The target is the flagellar protein FlbD from Bacillota, with the sequence: MIELVGLNGKTFFLNADLIFKIEETPDTIITLVDDRNIIVRNKAVEIKKLIIEYRREILADSQNLDSINKER

The starting binder is a nanobody (VHH), with the sequence: EVQLVESGGGLVQPGGSLRLSCAASRFSIEENNTYWVRQAPGKGLEWVSYIAAYDGSTKYPDSVKGRFTISRDNAKNTLYLQMNSLRPEDTAVYYCAARVIEDEGYGVWVRIYRGQGTLVTVSS

Computed backbone of the complex, before any changes:
């Protein structure tokens, strides 16, 4: 999950795996895989960084689990 | 049903000026972000002006900055684009567009509406 700020100023969490594309024209528009659109206050660069960190955390957890399994 | 109807397109000489209008119905241009986009022959859509909901702040890409001015008349619910110092590369179909908030709960879900377009030809 990544934390974003909606146009109304409220924060919400989005499943980053649902993101199809992010555009800044000039509003930041997130298009989801089901073709629905979200407008957010975040800049596209910020969202890219959030997605990268989210996926790094998932990868680190998977590698730790694999290390535990291999100790047998 | 949301409607956007553009007008004011035509043939103009390089260096000339043209003013486009966009009449909006069934949504408020004051309460929603609105913008102009254009599509030149064989090209994709390019945004060329933007005006924010409420405070009316404007933005322009470098390709038109200083030449194009977006404005609105909230009482008439009408968006305008003043185009000055027109160049042949400004030739395109110009569309009025809006990102209308759809979800009352969050105010984050938007539906994108675009009119039928008006042709602007800049040619000597």
């Amino acid at each position: 999950m990544i934390e974003l700020v909606g146009l109304n100023g409220k924060t919400f969490f989005l499943n980053a795996d649902l993101i199809f594309k992010i555009e800044e024209t000039p509003d930041t528009i997130i298009t989801l895989v089901d073709d629905r659109n979200i407008i957010v206050r975040n800049k596209a660069v910020e969202i890219k960084k959030l997605i990268i960190e989210y996926r790094r955390e998932i990868l680190a957890d998977s590698q730790n689990l694999d290390s535990i399994n291999k100790e047998r | 049903e949301v409607q956007l109807v553009e007008s004011g397109g035509g043939l103009v000489q390089p260096g000339g000026s043209l003013r486009l209008s966009c009449a909006a119905s069934r949504f408020s241009i004051e309460e929603n972000n609105t913008y102009w986009v254009r599509q030149a022959p064989g090209k994709g859509l390019e945004w060329v002006s933007y005006i924010a909901a409420y405070d009316g702040s404007t933005k322009y890409p470098d390709s038109v900055k200083g030449r194009f001015t977006i404005s609105r008349d909230n009482a008439k619910n009408t968006l305008y684009l003043q185009m000055n110092s027109l160049r042949p590369e400004d030739t395109a179909v110009y569309y009025c567009a809006a990102r209308v908030i759809e979800d009352e709960g969050y105010g984050v879900w938007v539906r994108i509406y675009r009119g039928q377009g008006t042709l602007v030809t800049v040619s000597s």

Residues are numbered sequentially along each chain, not by an antibody scheme. The site has two main parts. An FlbD loop bearing Thr25, Pro26 and Asp27 meets binder residues Asn33, Trp47, Tyr50, Lys59 and Arg99, while the FlbD strand from Arg36 to Ile39 pairs with the backbone of the binder's CDR3. Each step makes one or more swaps in the best design so far, called the reference. All structures and outcomes are computed predictions, untested by experiment.

The first swap, p.Val110Glu, seems to hurt predicted binding. In CDR3, Val110 forms a backbone hydrogen bond with target Asn37 and rests against Asn37 and Ile39. The variant cannot be placed reliably, perhaps because a charge is poorly tolerated beside that isoleucine.

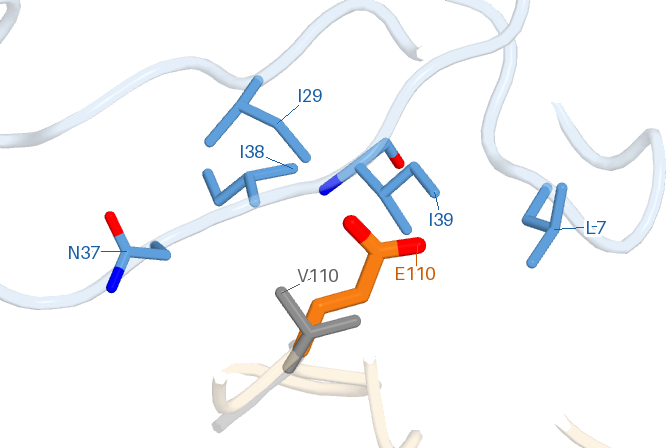
The p.Val110Glu swap is overlaid on the earlier pose, with the old side chain gray, the new one orange and target Leu7, Ile29, Asn37, Ile38 and Ile39 blue. Dashes in these pictures mark polar contacts in a single prediction; some don't hold up in repeat predictions, and the text doesn't count them.

Against the reference, p.Tyr50His/p.Lys59Met/p.Gly107Thr loses on predicted affinity. In CDR2, Tyr50 and Lys59 both lie against target Pro26, and the tyrosine hydrogen-bonds to Asp27; Gly107 in CDR3 only grazes the target. With no dependable model of the complex, the loss cannot be traced to one swap.

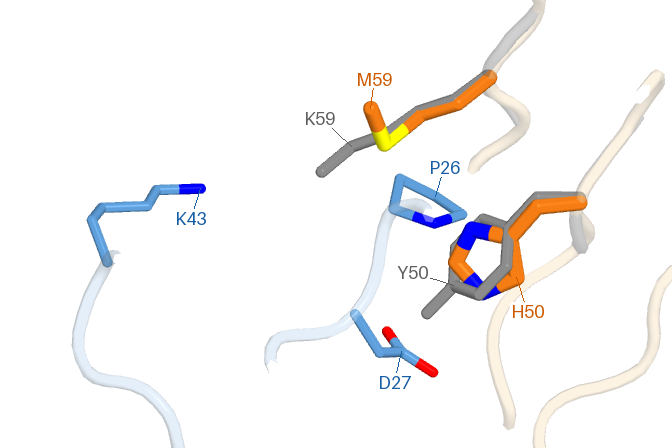
The p.Tyr50His/p.Lys59Met swaps are overlaid on the earlier pose near target Pro26, Asp27 and Lys43.

The computed effect of p.Tyr35Gln on binding is favorable, and this variant becomes the reference. Tyr35 in CDR1 has no lasting target contact, whereas glutamine hydrogen-bonds to the backbone of target Thr25. The gain need not come from that bond, since a slimmer, flexible side chain may simply fit better beside the loop.

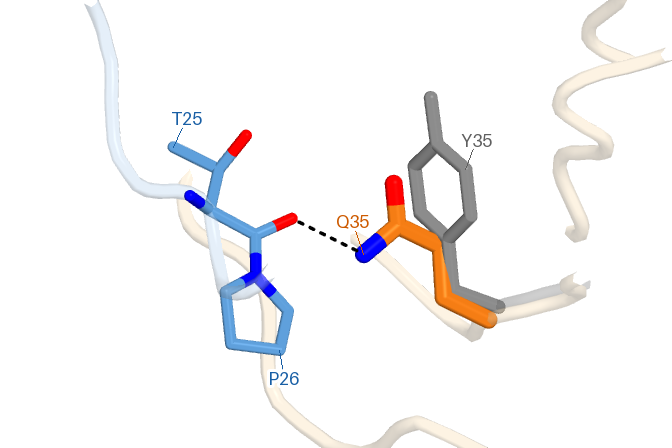
The p.Tyr35Gln swap is shown with target Thr25 and Pro26.

The p.Tyr50Glu/p.Ile101Pro/p.Ile112Val combination appears to weaken modelled binding and is set aside. It replaces the tyrosine bonded to target Asp27 and two CDR3 isoleucines that touch the target lightly. No trustworthy pose results. Repulsion between the new glutamate and Asp27 is plausible, as is distortion of CDR3 by proline.

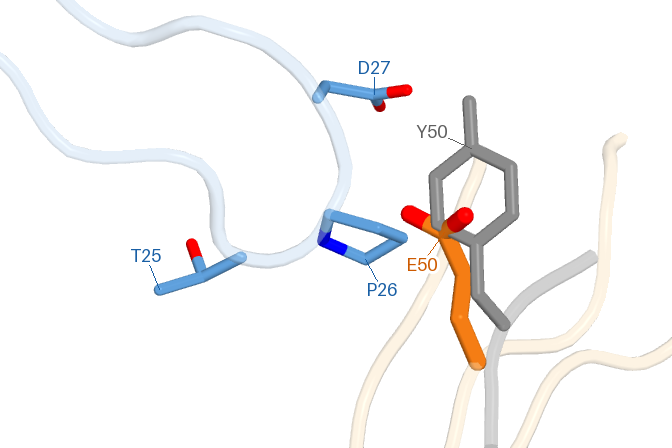
The p.Tyr50Glu swap is shown with target Thr25, Pro26 and Asp27.

Compared with the reference, p.Glu102Tyr wins on predicted affinity and is carried forward. This CDR3 glutamate has no stable partner, and the tyrosine merely brushes target Arg36, so the contacts do little to explain the gain.

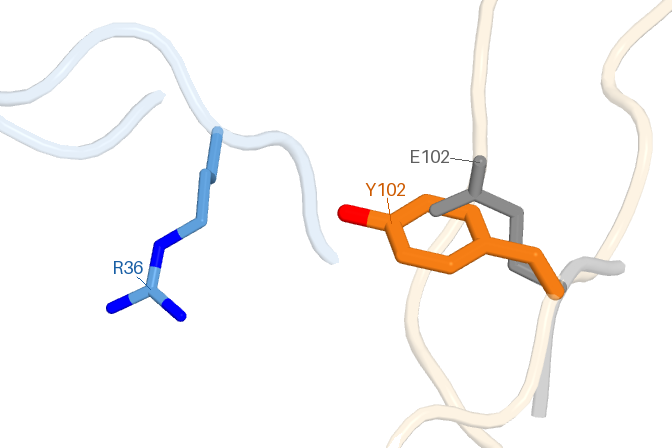
The p.Glu102Tyr swap is shown with target Arg36.

The predicted effect of p.Trp109Glu on binding is strongly detrimental. The CDR3 tryptophan covers target Leu32, Arg36, Asn37 and Ile38, and glutamate holds none of them. Binder Val108 also loses its backbone bond to target Ile39. The large ring probably both buries nonpolar surface and steadies the strand pairing.

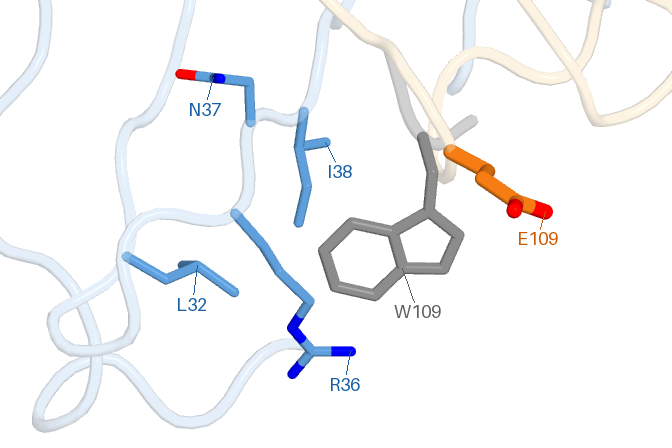
The p.Trp109Glu swap is shown with target Leu32, Arg36, Asn37 and Ile38.

The p.Gln35Met swap seems to do little to predicted binding, and Gln35 stays. Methionine gives up the hydrogen bond to target Thr25 and only skims that residue. The tie suggests that glutamine's advantage over tyrosine owes more to shape than to the bond.

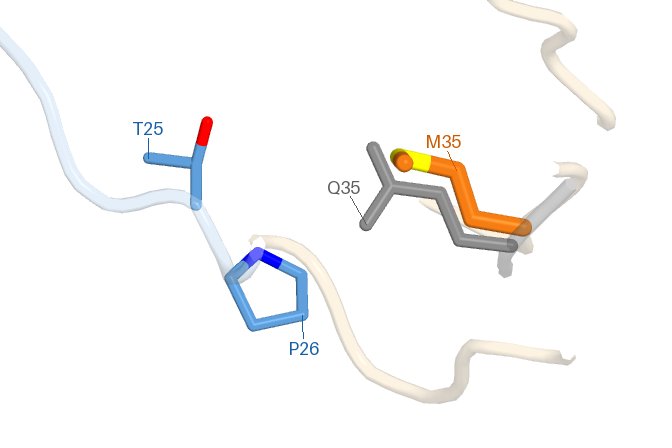
The p.Gln35Met swap is shown with target Thr25 and Pro26.

Against the reference, p.Tyr50His/p.Tyr106Asn/p.Gly107Ile wins by a wide margin on computed affinity, and all three swaps are kept. His50 preserves the tyrosine's packing on target Pro26 and Asp27 and its hydrogen bond to Asp27. In CDR3, two positions with no persistent contact in the previous reference now engage: Asn106 lies against target Lys10 and bonds to the backbone of Thr11, while Ile107 meets target Phe12 and Ile38. This added surface is a likely source of the gain, although no swap is tested alone. His50 also appears in the second step, where its companions and the outcome differ.

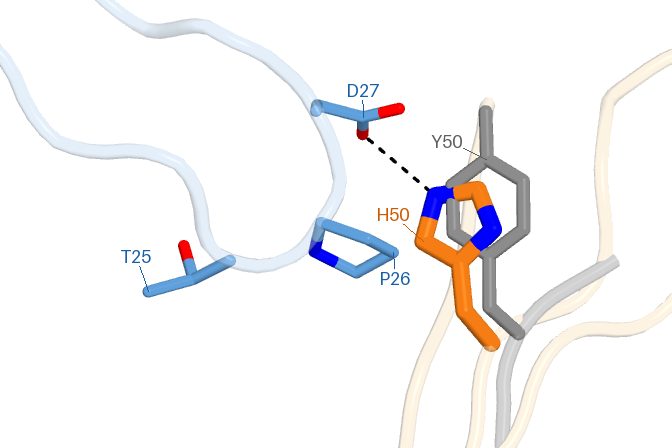
The p.Tyr50His swap is shown with target Thr25, Pro26 and Asp27.

The p.Asn33His swap appears to hurt binding in the model. Asn33 in CDR1 sits against target Asp27 and hydrogen-bonds to it, whereas histidine makes only glancing contact with target Leu7, Asp27 and Ile39. The larger ring presumably cannot place a donor where the amide does.

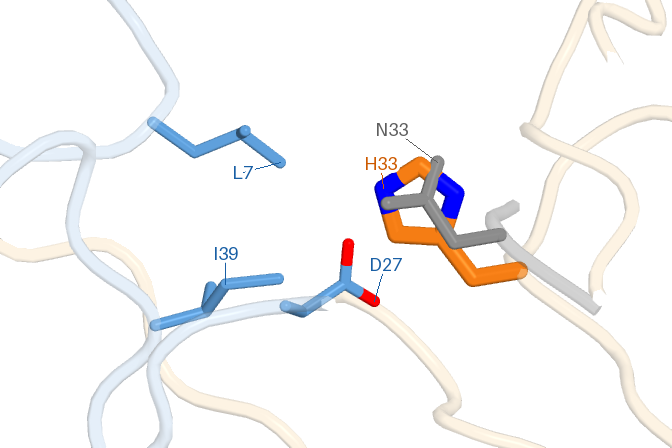
The p.Asn33His swap is shown with target Leu7, Asp27 and Ile39.

Set beside the reference, p.Glu31Tyr/p.Asn33Leu/p.His50Glu loses heavily on predicted affinity, and its pose is uncertain. Binder Glu31 has no regular target contact, but Asn33 and His50 both hydrogen-bond to target Asp27. Replacing one with a hydrocarbon and the other with an acid probably leaves that carboxylate in unfavorable surroundings, though the separate costs are unknown.

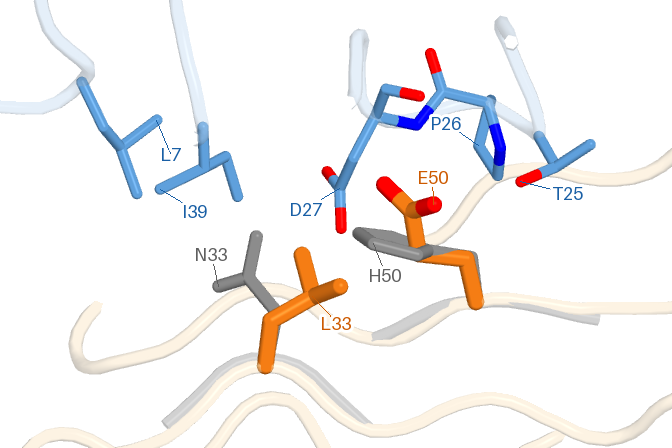
The p.Asn33Leu/p.His50Glu swaps are overlaid on the earlier pose near target Leu7, Thr25, Pro26, Asp27 and Ile39.

The modelled effect of p.Gln35Tyr on binding is sharply detrimental. Restoring the starting residue removes the amide that bonds to target Thr25 and leaves no convincing pose. Because methionine is tolerated without that bond, the bulk of the ring is the likelier cause.

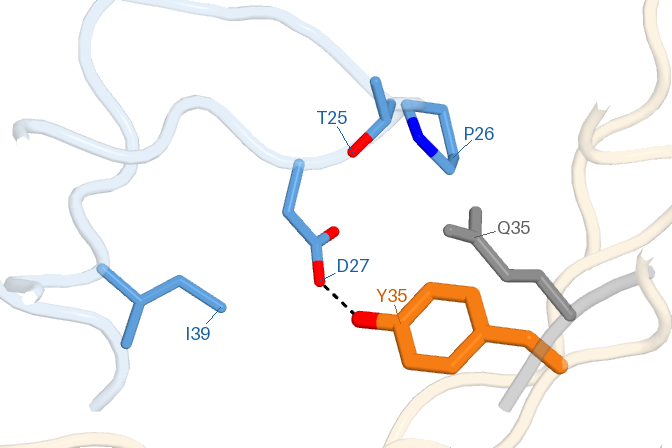
The p.Gln35Tyr swap is shown with target Thr25, Pro26, Asp27 and Ile39.

The p.Tyr102Val swap seems to leave predicted binding about where it is, and Tyr102 is retained. Valine lacks even the tyrosine's faint contact with target Arg36. The earlier gain here may therefore reflect removal of glutamate more than addition of a ring.

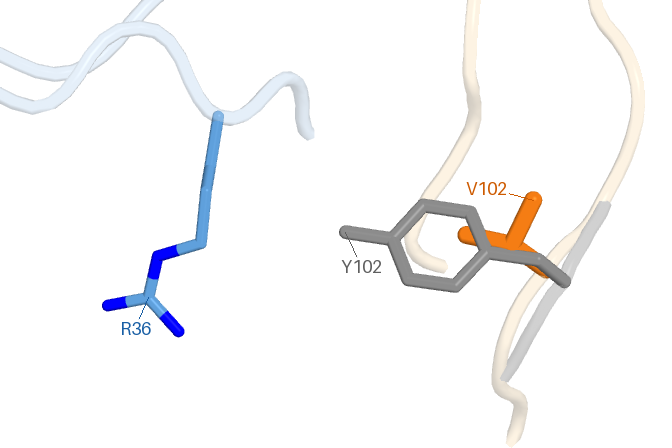
The p.Tyr102Val swap is shown with target Arg36.

Relative to the reference, p.Ile112Met loses on expected affinity. Methionine at this CDR3 position presses more closely on target Ile29 and Asn37, but binder Asn33, Glu104 and Asn106 lose contacts with target Asp27, Asn8 and Lys10, respectively. The longer side chain may gain local packing by shifting the rest of the interface.

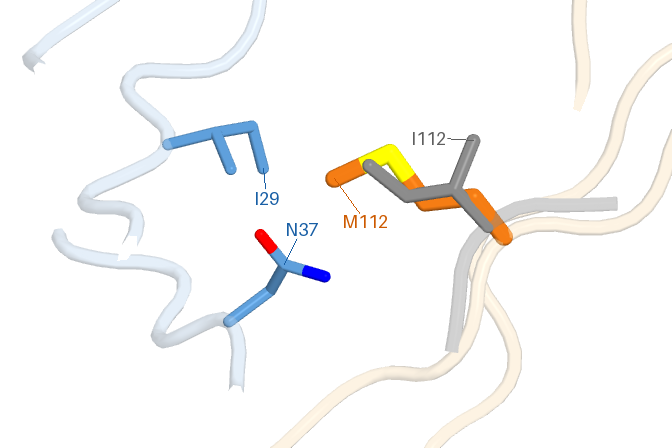
The p.Ile112Met swap is shown with target Ile29 and Asn37.

The computed effect of p.Asn106Asp on binding is roughly neutral, so Asn106 remains. Packing on target Lys10 and the bond to the Thr11 backbone give way to light contacts with target Asn8, Lys10, Thr11 and Phe12. Attraction between the aspartate and the lysine might offset the loss.

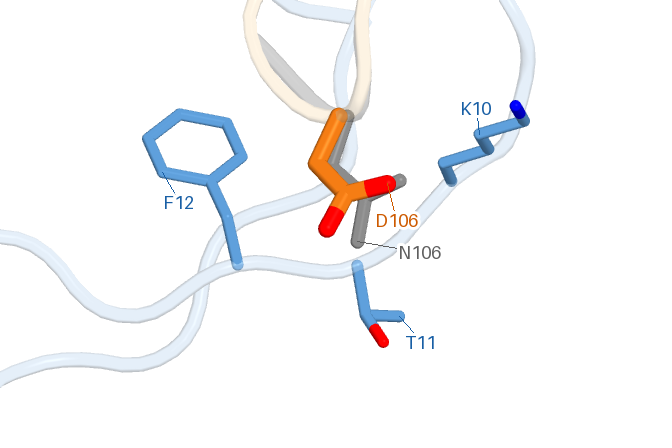
The p.Asn106Asp swap is shown with target Lys10, Thr11 and Phe12.

The p.Tyr102Trp/p.Gly105Tyr/p.Asn106Val combination seems to damage predicted binding severely. Trp102 finds no stable partner, Tyr105 keeps a backbone bond to target Asn8 and adds packing on Lys10, and Val106 trades the asparagine's contacts for target Phe12. Across the site, binder Asn33 and His50 both lose their hydrogen bonds to target Asp27. That disruption may outweigh the new packing, but it cannot be assigned to one swap.

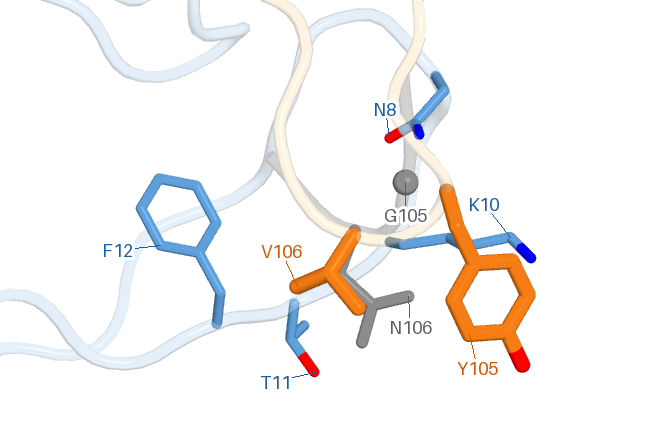
The p.Gly105Tyr/p.Asn106Val swaps are shown with target Asn8, Lys10, Thr11 and Phe12.

Against the reference, p.Asn33Asp falls far behind on modelled affinity. The side chain hardly changes in size, but a hydrogen-bond donor to target Asp27 becomes a like charge beside it, and binder His50 also loses hold of Asp27. Electrostatic repulsion is the most natural reading.

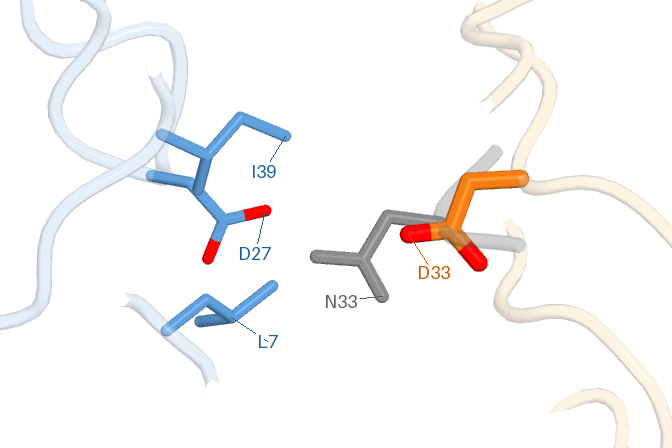
The p.Asn33Asp swap is shown with target Leu7, Asp27 and Ile39.

The predicted effect of p.Val108Gln on binding is unfavorable. Glutamine keeps the backbone pairing with target Ile39 and adds hydrogen bonds to the backbone of target Leu7 and Asn8. However, the valine's packing on Ile39 disappears, and binder His50 parts from target Asp27. The new polar bonds apparently do not repay these losses.

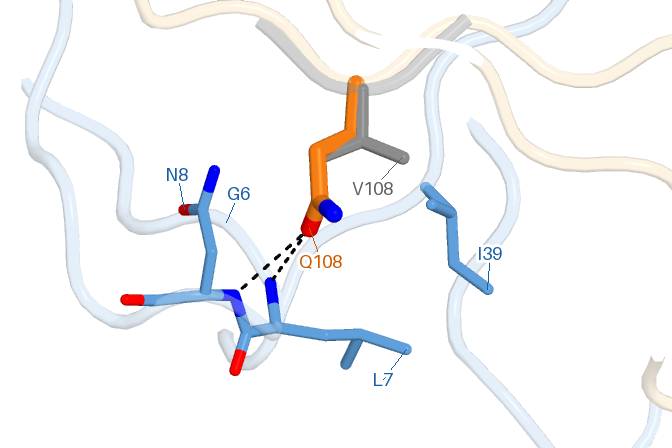
The p.Val108Gln swap is shown with target Gly6, Leu7, Asn8 and Ile39.

The best design of the series carries p.Tyr35Gln/p.Tyr50His/p.Glu102Tyr/p.Tyr106Asn/p.Gly107Ile. It is predicted to bind far better than the start, with a confidently modelled interface, and its sequence is: EVQLVESGGGLVQPGGSLRLSCAASRFSIEENNTQWVRQAPGKGLEWVSHIAAYDGSTKYPDSVKGRFTISRDNAKNTLYLQMNSLRPEDTAVYYCAARVIYDEGNIVWVRIYRGQGTLVTVSS

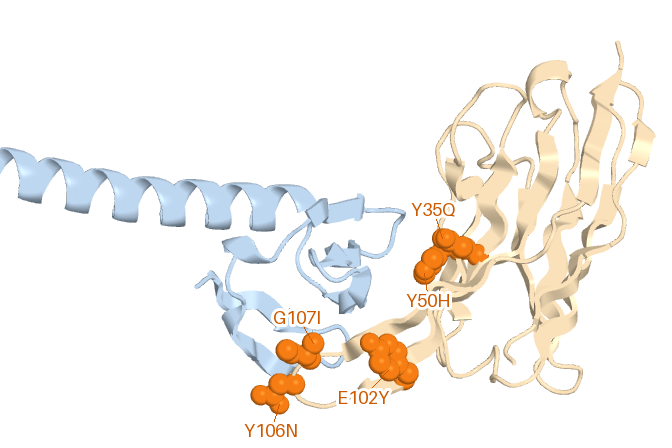
The whole final complex is shown with the target pale blue, the binder pale orange and the side chains that differ from the start as orange spheres.

At the FlbD loop, the predictions favor a binder that surrounds target Asp27 with hydrogen-bond donors: a compact asparagine at position 33, histidine or tyrosine at 50, and Arg99, which forms a salt bridge but is never varied. Binder Trp47 and Lys59 cover target Pro26, and binder position 35 does best with a flexible side chain such as glutamine or methionine. Along the FlbD strand, they favor backbone pairing supported by the binder's hydrophobic run of Ile107, Val108, Trp109 and Val110, with asparagine or aspartate at 106, tyrosine or valine at 102, and isoleucine over methionine at 112. They disfavor acids near target Asp27 or at binder positions 102, 109 and 110, tyrosine at 35, and swaps that add local contacts while loosening the hold on Asp27.